# Ranking nanobody variants against E. coli YhcO

YhcO is a small, uncharacterized protein from Escherichia coli O157:H7. The site considered here is mostly helical, with a short stretch of loop, and mixes hydrophobic side chains with charged ones.

Target sequence: MNIYTFDFDEIESQEDFYRDFSQTFGLAKDKVRDLDSLWDVLMNDVLPLPLEIEFVHLGEKTRRRFGALILLFDEAEEELEGHLRFNVRH

Starting nanobody: QWQLVESGGGLVQAGGSLRLSCTASGFTLSSRYLGWYRQTAGNEREWVAFISTRGRTLYADSVKGRFTISRDNAKNTVYLQMNSLKPEDTAVYYCATLSGRSFEPDSWGQGTPVTVSS

All structures and binding outcomes below were predicted by computer, not measured. Residues are numbered sequentially along each chain, without an antibody numbering scheme. Every swap was in the nanobody, and each mutant was compared with the parent, meaning the best design up to that point.

1. L58W enlarged a CDR2 leucine that rested against the target's Leu71. When it was introduced, the predicted complex was far weaker. No reliable binding pose emerged, so the cause was uncertain, but tryptophan may have been too bulky to lie against this helix.

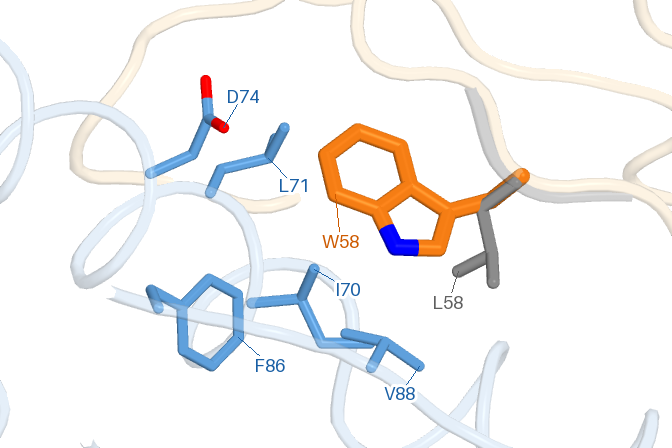
L58W near target Ile70, Leu71 and Asp74, with the old binder overlaid on the new pose, the old side chain gray, the new one orange and target residues blue. Dashes in these pictures mark polar contacts in a single prediction; a bond that most other predictions lack is treated as absent in the text.

2. Y33W and R56S came together. In CDR1, Tyr33 had touched target Leu71, while Arg56 in CDR2 formed salt bridges with target Asp74 and Glu78. The pair was flagged as making little difference to predicted affinity. The pose shifted: Trp33 met target Leu35 and hydrogen-bonded to Asp36, Ser56 only grazed target Trp39, and the binder's Ser52 lost its hydrogen bond to target Glu75. Gains and losses may have cancelled, and neither swap was kept.

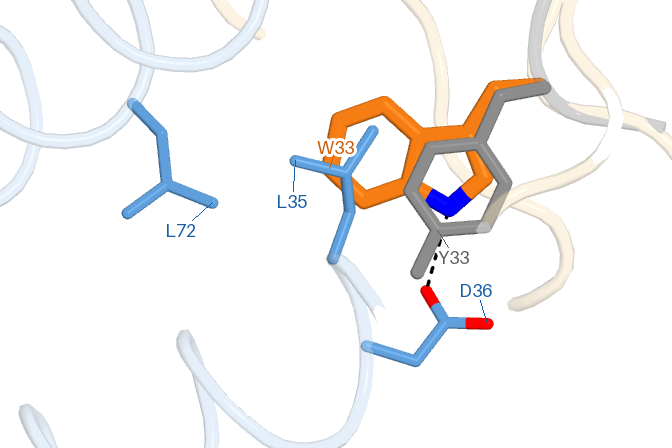
Y33W near target Leu35, Asp36 and Leu72, with the old binder overlaid on the new pose.

3. R56S again removed the arginine bridging to target Asp74 and Glu78, now alongside G100K, at a CDR3 glycine that only brushed target Asp36. With both installed, the nanobody was predicted to be a far superior binder, and it became the parent. Ser56 hydrogen-bonded to target Glu75. Lys100 formed a salt bridge with target Asp36 and backbone hydrogen bonds with Tyr18 and Leu35. Both loops seemed to have found suitable polar partners, though this mutant alone could not divide the credit.

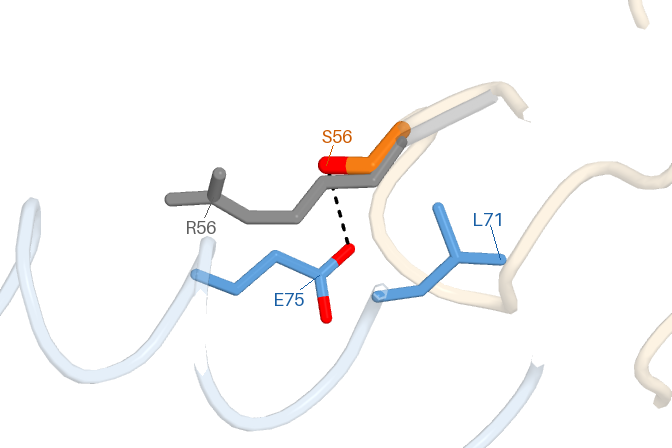
R56S near target Leu71 and Glu75, with the old binder overlaid on the new pose.

4. S31N changed a CDR1 serine with no lasting target contact. In this mutant, predicted binding was diminished. Asn31 made no steady contact either. The binder's Lys100 lost its salt bridge to target Asp36, while its Arg101 gained one to target Glu15, so any effect was probably indirect.

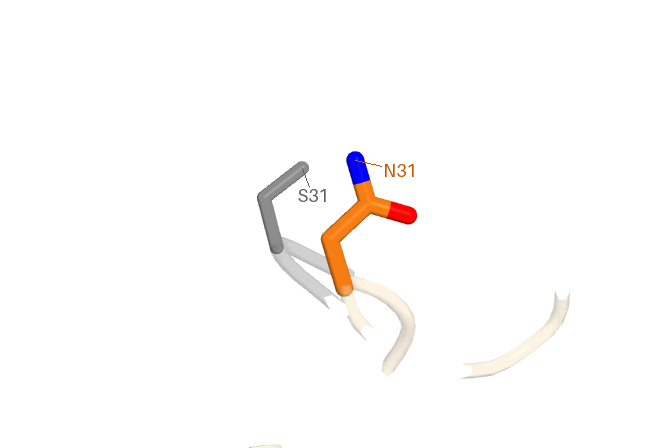
S31N, with no target residue near enough to draw.

5. Y33V shrank the tyrosine that now lay against target Leu35 and Ala68. The computed call was worse. Val33 kept Ala68 but no longer reached Leu35, and the binder's Phe103 changed partners. A short, branched side chain apparently could not cover the surface that the ring had spanned.

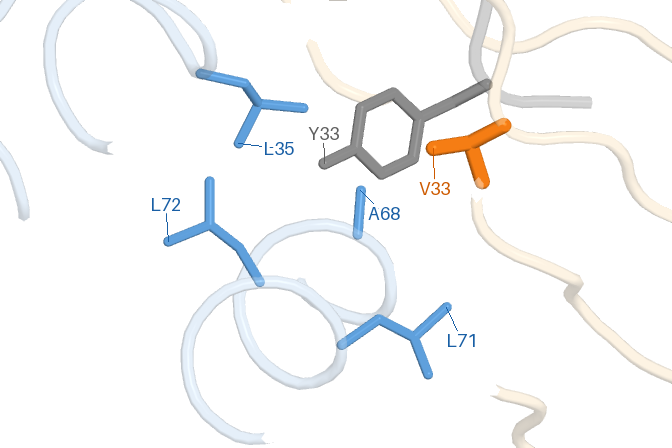
Y33V among target Leu35, Ala68, Leu71 and Leu72.

6. S56Y replaced the serine hydrogen-bonded to target Glu75. When tyrosine went in, the modelled complex was much weaker, and no dependable pose was found. Tyrosine also has a hydroxyl, but carries it at the end of a large ring, probably too far out for the same bond.

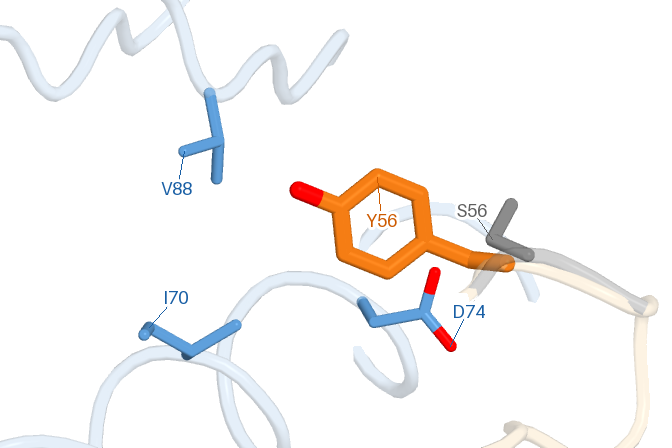
S56Y near target Ile70, Asp74 and Val88, with the old binder overlaid on the new pose.

7. S56R and K100D altered both the serine bonded to target Glu75 and the lysine engaging target Tyr18, Leu35 and Asp36. The prediction flagged a loss of affinity. Arg56 recovered its salt bridges to target Asp74 and Glu78, but Asp100 made only a backbone hydrogen bond to target Gln14. Repulsion from the target's Asp36 was a plausible contributor, although either swap could have done harm.

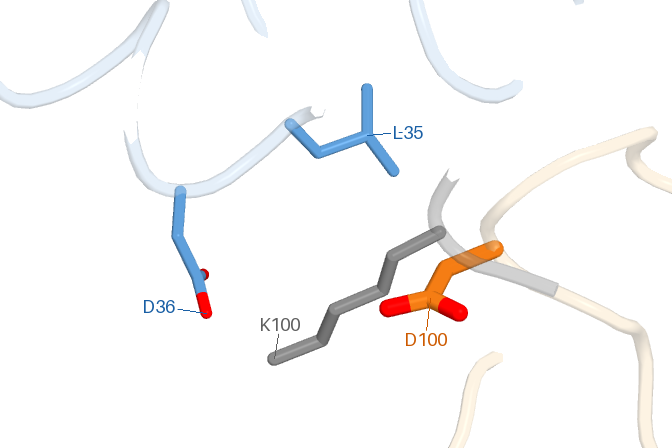
K100D beside target Leu35 and Asp36.

8. S99D put a negative charge on a CDR3 position that had no steady contact with the target. With it installed, the nanobody was expected to be a superior binder and became the parent. Asp99 also stayed clear of the target, but nearby Arg101 gained a backbone hydrogen bond to target Tyr18. The aspartate may have helped by shaping the loop.

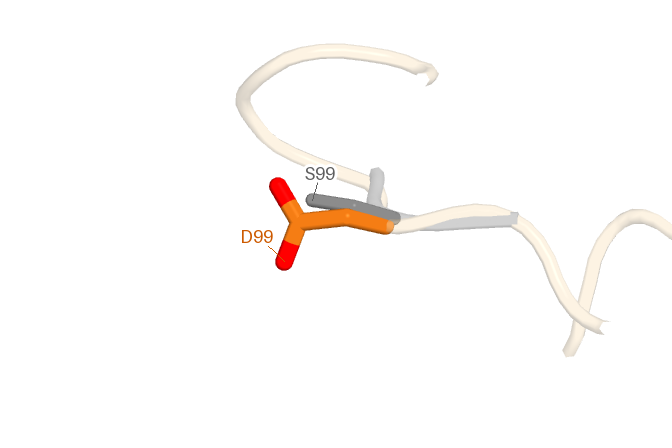
S99D, with no target residue within drawing range.

9. T53N exchanged a CDR2 threonine that had no regular target partner. The mutant's computed binding was reduced. Asn53 found no partner either, and the changes elsewhere were mixed, including the binder's Leu58 parting from target Ile70. The contacts did not clearly explain the result.

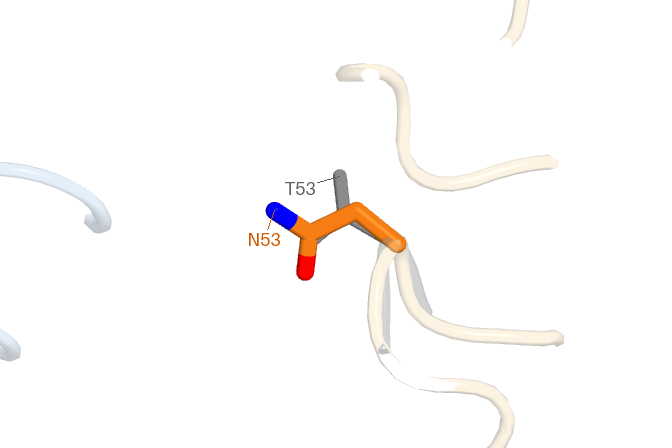
T53N, with no target residue close enough to show.

10. F103A removed a CDR3 ring that sat against target Gln14, Gly67 and Ala68. The predicted call was slightly better, and the swap was carried forward. Ala103 touched only Gln14, while the binder's Ser56 added a backbone hydrogen bond to target Glu75. The smaller residue may have let the nanobody settle differently, though CDR3 also gave up some backbone bonding.

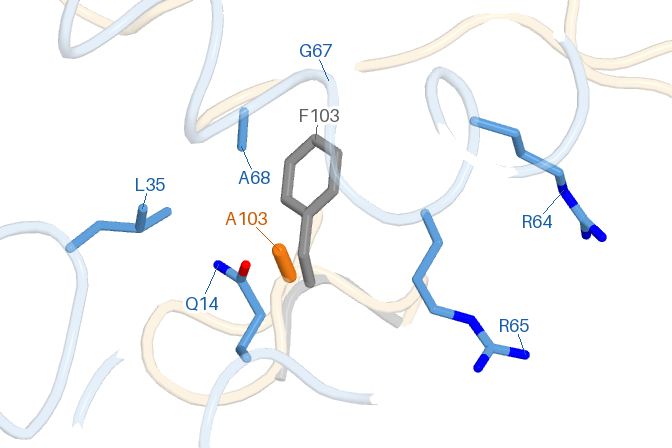
F103A among target Gln14, Leu35, Gly67 and Ala68.

11. S56A took the hydroxyl from a serine that held target Glu75 through both side chain and backbone. Once it was introduced, the predicted complex was weaker. Ala56 retained the backbone bond and the packing but lost the side-chain bond, suggesting that serine offered more than small size.

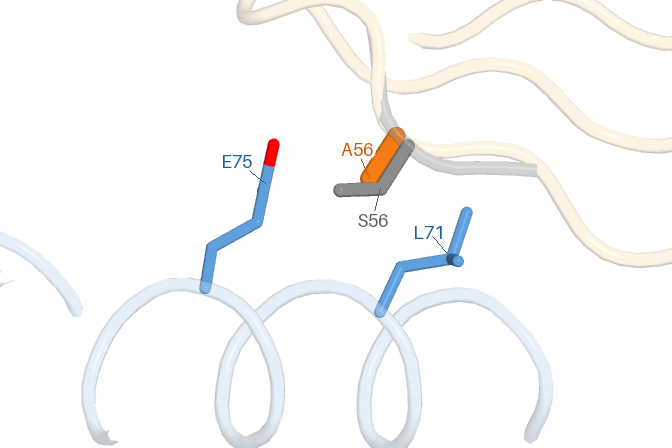
S56A beside target Leu71 and Glu75.

12. R32K changed a CDR1 arginine with no steady target contact, and A103F restored the ring where alanine touched target Gln14. The pair was flagged for a large loss of predicted affinity. Lys32 stayed off the target. Phe103 reached target Gln14, Leu35, Ala68 and Leu69, but the binder's Trp47 and Phe50 lost contact with target Arg63 and Arg64, respectively. Since removing the ring had helped only slightly, R32K or the combination may have accounted for the larger drop.

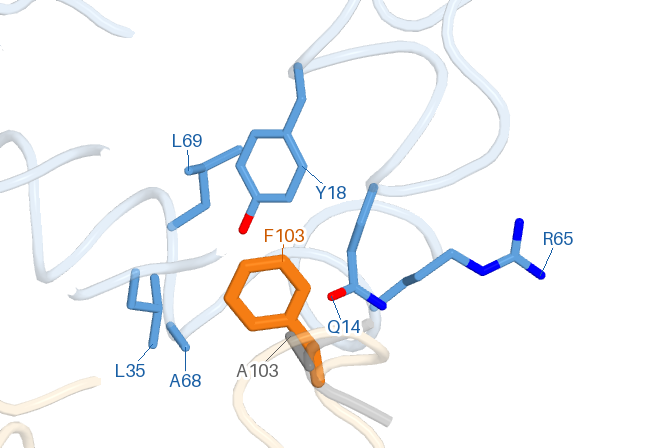
A103F among target Gln14, Leu35, Ala68 and Leu69.

13. S52K replaced a CDR2 serine that touched target Leu71 and hydrogen-bonded to Glu75, while S102N replaced a CDR3 serine that skimmed target Gln14 and Glu15. With both in place, the nanobody was modelled as a far inferior binder, with no trustworthy pose. Crowding by the long lysine was a reasonable suspect, but the swaps were not tested separately.

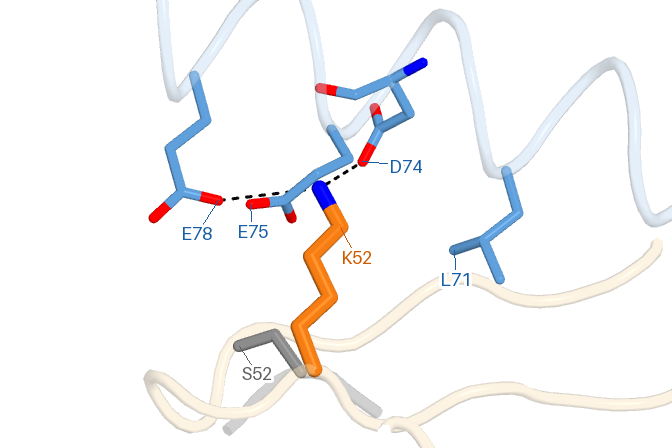
S52K near target Leu71, Asp74, Glu75 and Glu78, with the old binder overlaid on the new pose.

14. D99S reverted an aspartate that now grazed target Leu35, and K100I replaced the lysine bonded to target Asp36 and the backbone of Leu35. In this mutant, predicted binding was roughly preserved, and the parent stayed. Ser99 still only grazed Leu35. Ile100 lost the salt bridge but kept the backbone bond and leaned on target Asp34, so new packing may have made up for the missing charge.

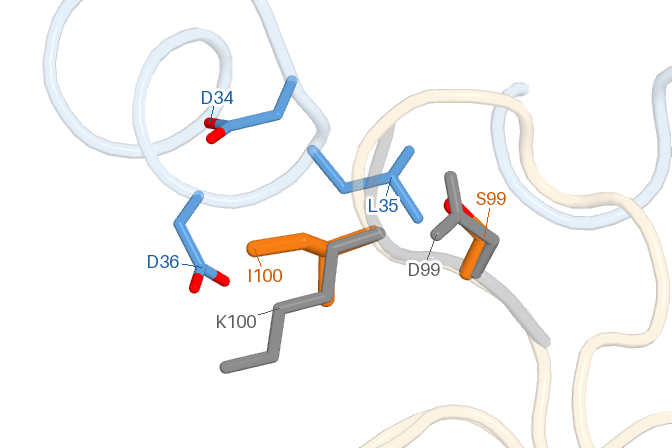
K100I and D99S near target Asp34, Leu35 and Asp36.

15. Y33V shortened the tyrosine spanning target Leu35 and Ala68, while R101Y replaced a CDR3 arginine with a salt bridge to target Glu15 and a backbone bond to Tyr18. The computed call was far worse. Val33 again lost Leu35. Tyr101 kept the backbone bond and lay against target Tyr18, Arg33 and Asp34, but could not form the salt bridge. That loss may have compounded the harm seen earlier with Y33V alone.

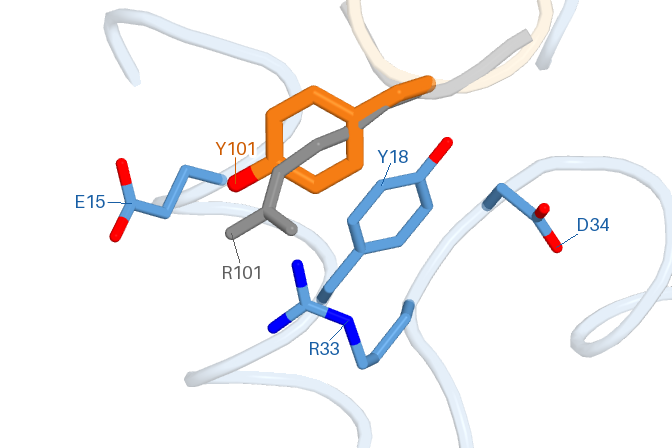
R101Y among target Glu15, Tyr18, Arg33 and Asp34.

16. K100G stripped the side chain from the lysine that engaged target Leu35 and Asp36. When glycine returned, the predicted complex was far weaker. Gly100 made backbone bonds to target Gln14 and Tyr18, losing both the Leu35 backbone pairing and the salt bridge. Lysine and isoleucine had supported that pairing, whereas glycine and aspartate had not, hinting that it mattered more than positive charge.

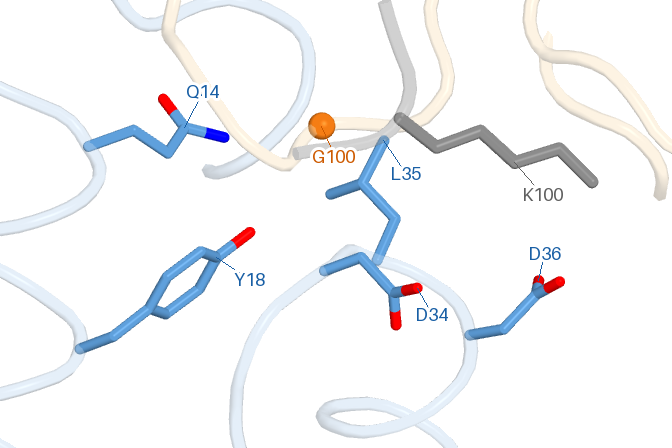
K100G near target Gln14, Tyr18, Leu35 and Asp36.

17. A103Q lengthened the alanine resting on target Gln14. The prediction flagged a large affinity loss. Gln103 reached target Leu35 and Ala68 as well, but the binder's Lys100 and Arg101 lost their backbone bonds to target Leu35 and Tyr18. Size alone was an unlikely cause, since phenylalanine had been only slightly behind alanine. A polar amide in this hydrophobic spot may have displaced the loop.

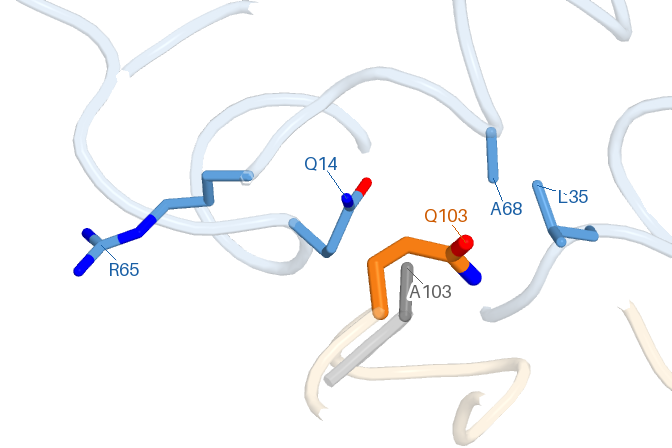
A103Q among target Gln14, Leu35, Arg65 and Ala68.

18. F50S and I51L changed neighbours in CDR2. Phe50 had pressed against target Arg64 and Gly67, while Ile51 scarcely reached target Leu71. With these installed, the nanobody was expected to be a much poorer binder. Both new residues only brushed Leu71, and the binder's Trp47 lost target Arg63. Losing the ring seemed the likelier cause, since a helix glycine leaves room for a flat side chain, but neither swap was isolated.

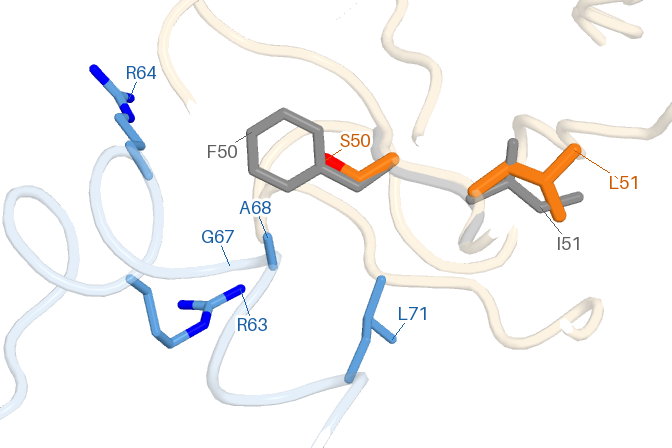
F50S and I51L near target Arg63, Arg64, Gly67 and Leu71.

19. I51E put a charge in place of the isoleucine that lightly touched target Leu71. The mutant's modelled binding was diminished. Glu51 made the same faint contact, and the interface offered no clear explanation. This position usually faces into the nanobody's core, where a carboxylate could have unsettled CDR2.

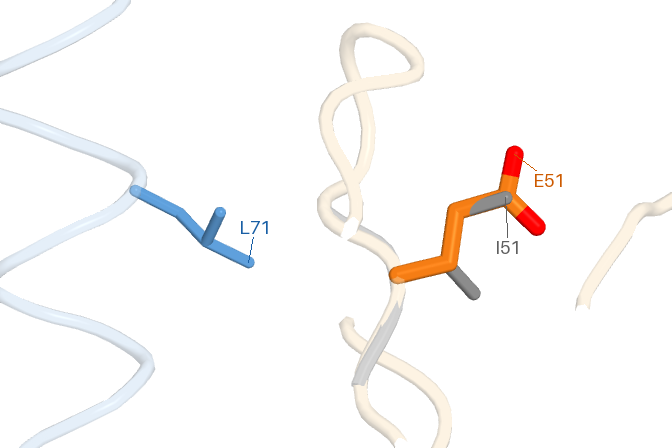
I51E beside target Leu71.

The best design overall was mutant 10, which carried R56S, S99D, G100K and F103A. Its predicted binding was far better than that of the starting nanobody, and its interface was modelled with confidence.

Final sequence: QWQLVESGGGLVQAGGSLRLSCTASGFTLSSRYLGWYRQTAGNEREWVAFISTRGSTLYADSVKGRFTISRDNAKNTVYLQMNSLKPEDTAVYYCATLDKRSAEPDSWGQGTPVTVSS

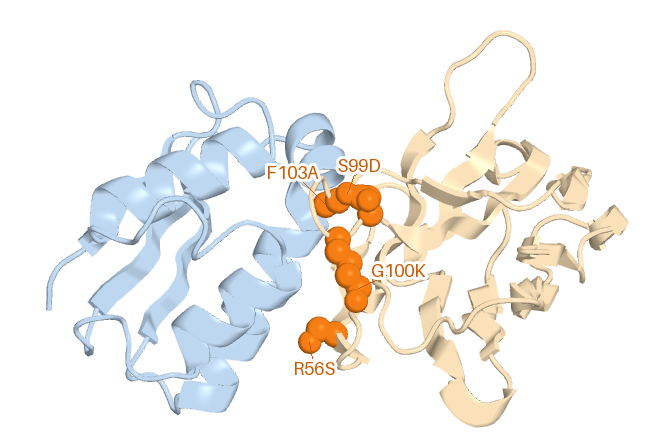
The final complex, with YhcO pale blue, the nanobody pale orange and side chains that differ from the start as orange spheres.

Against YhcO, the predictions favored a binder that gripped with both CDR2 and CDR3. In CDR2, that meant aromatic Phe50 and medium-sized Leu58 along the target surface from Arg64 to Leu71, with the small hydroxyl side chains of Ser52 and Ser56 bonding to target Glu75. The binder's Arg54 added a salt bridge to the same glutamate, and its framework residues Trp47 and Asp61 engaged target Arg63.

In CDR3, they favored a residue at 100 that kept the backbone paired with target Leu35, as lysine did while also reaching Asp36. Around it, the preferred choices were aspartate at 99, arginine at 101 facing target Glu15 and, narrowly, alanine at 103. In CDR1, an aromatic residue at 33 reached the target's Leu35 where valine could not.

The changes to avoid, by these predictions, were bulky rings at binder positions 56 and 58, loss of the hydroxyl at 56, glycine at 100 and glutamine at 103. Even positions with little or no target contact deserved care, since asparagine at 31 or 53 and glutamate at 51 each lowered predicted binding.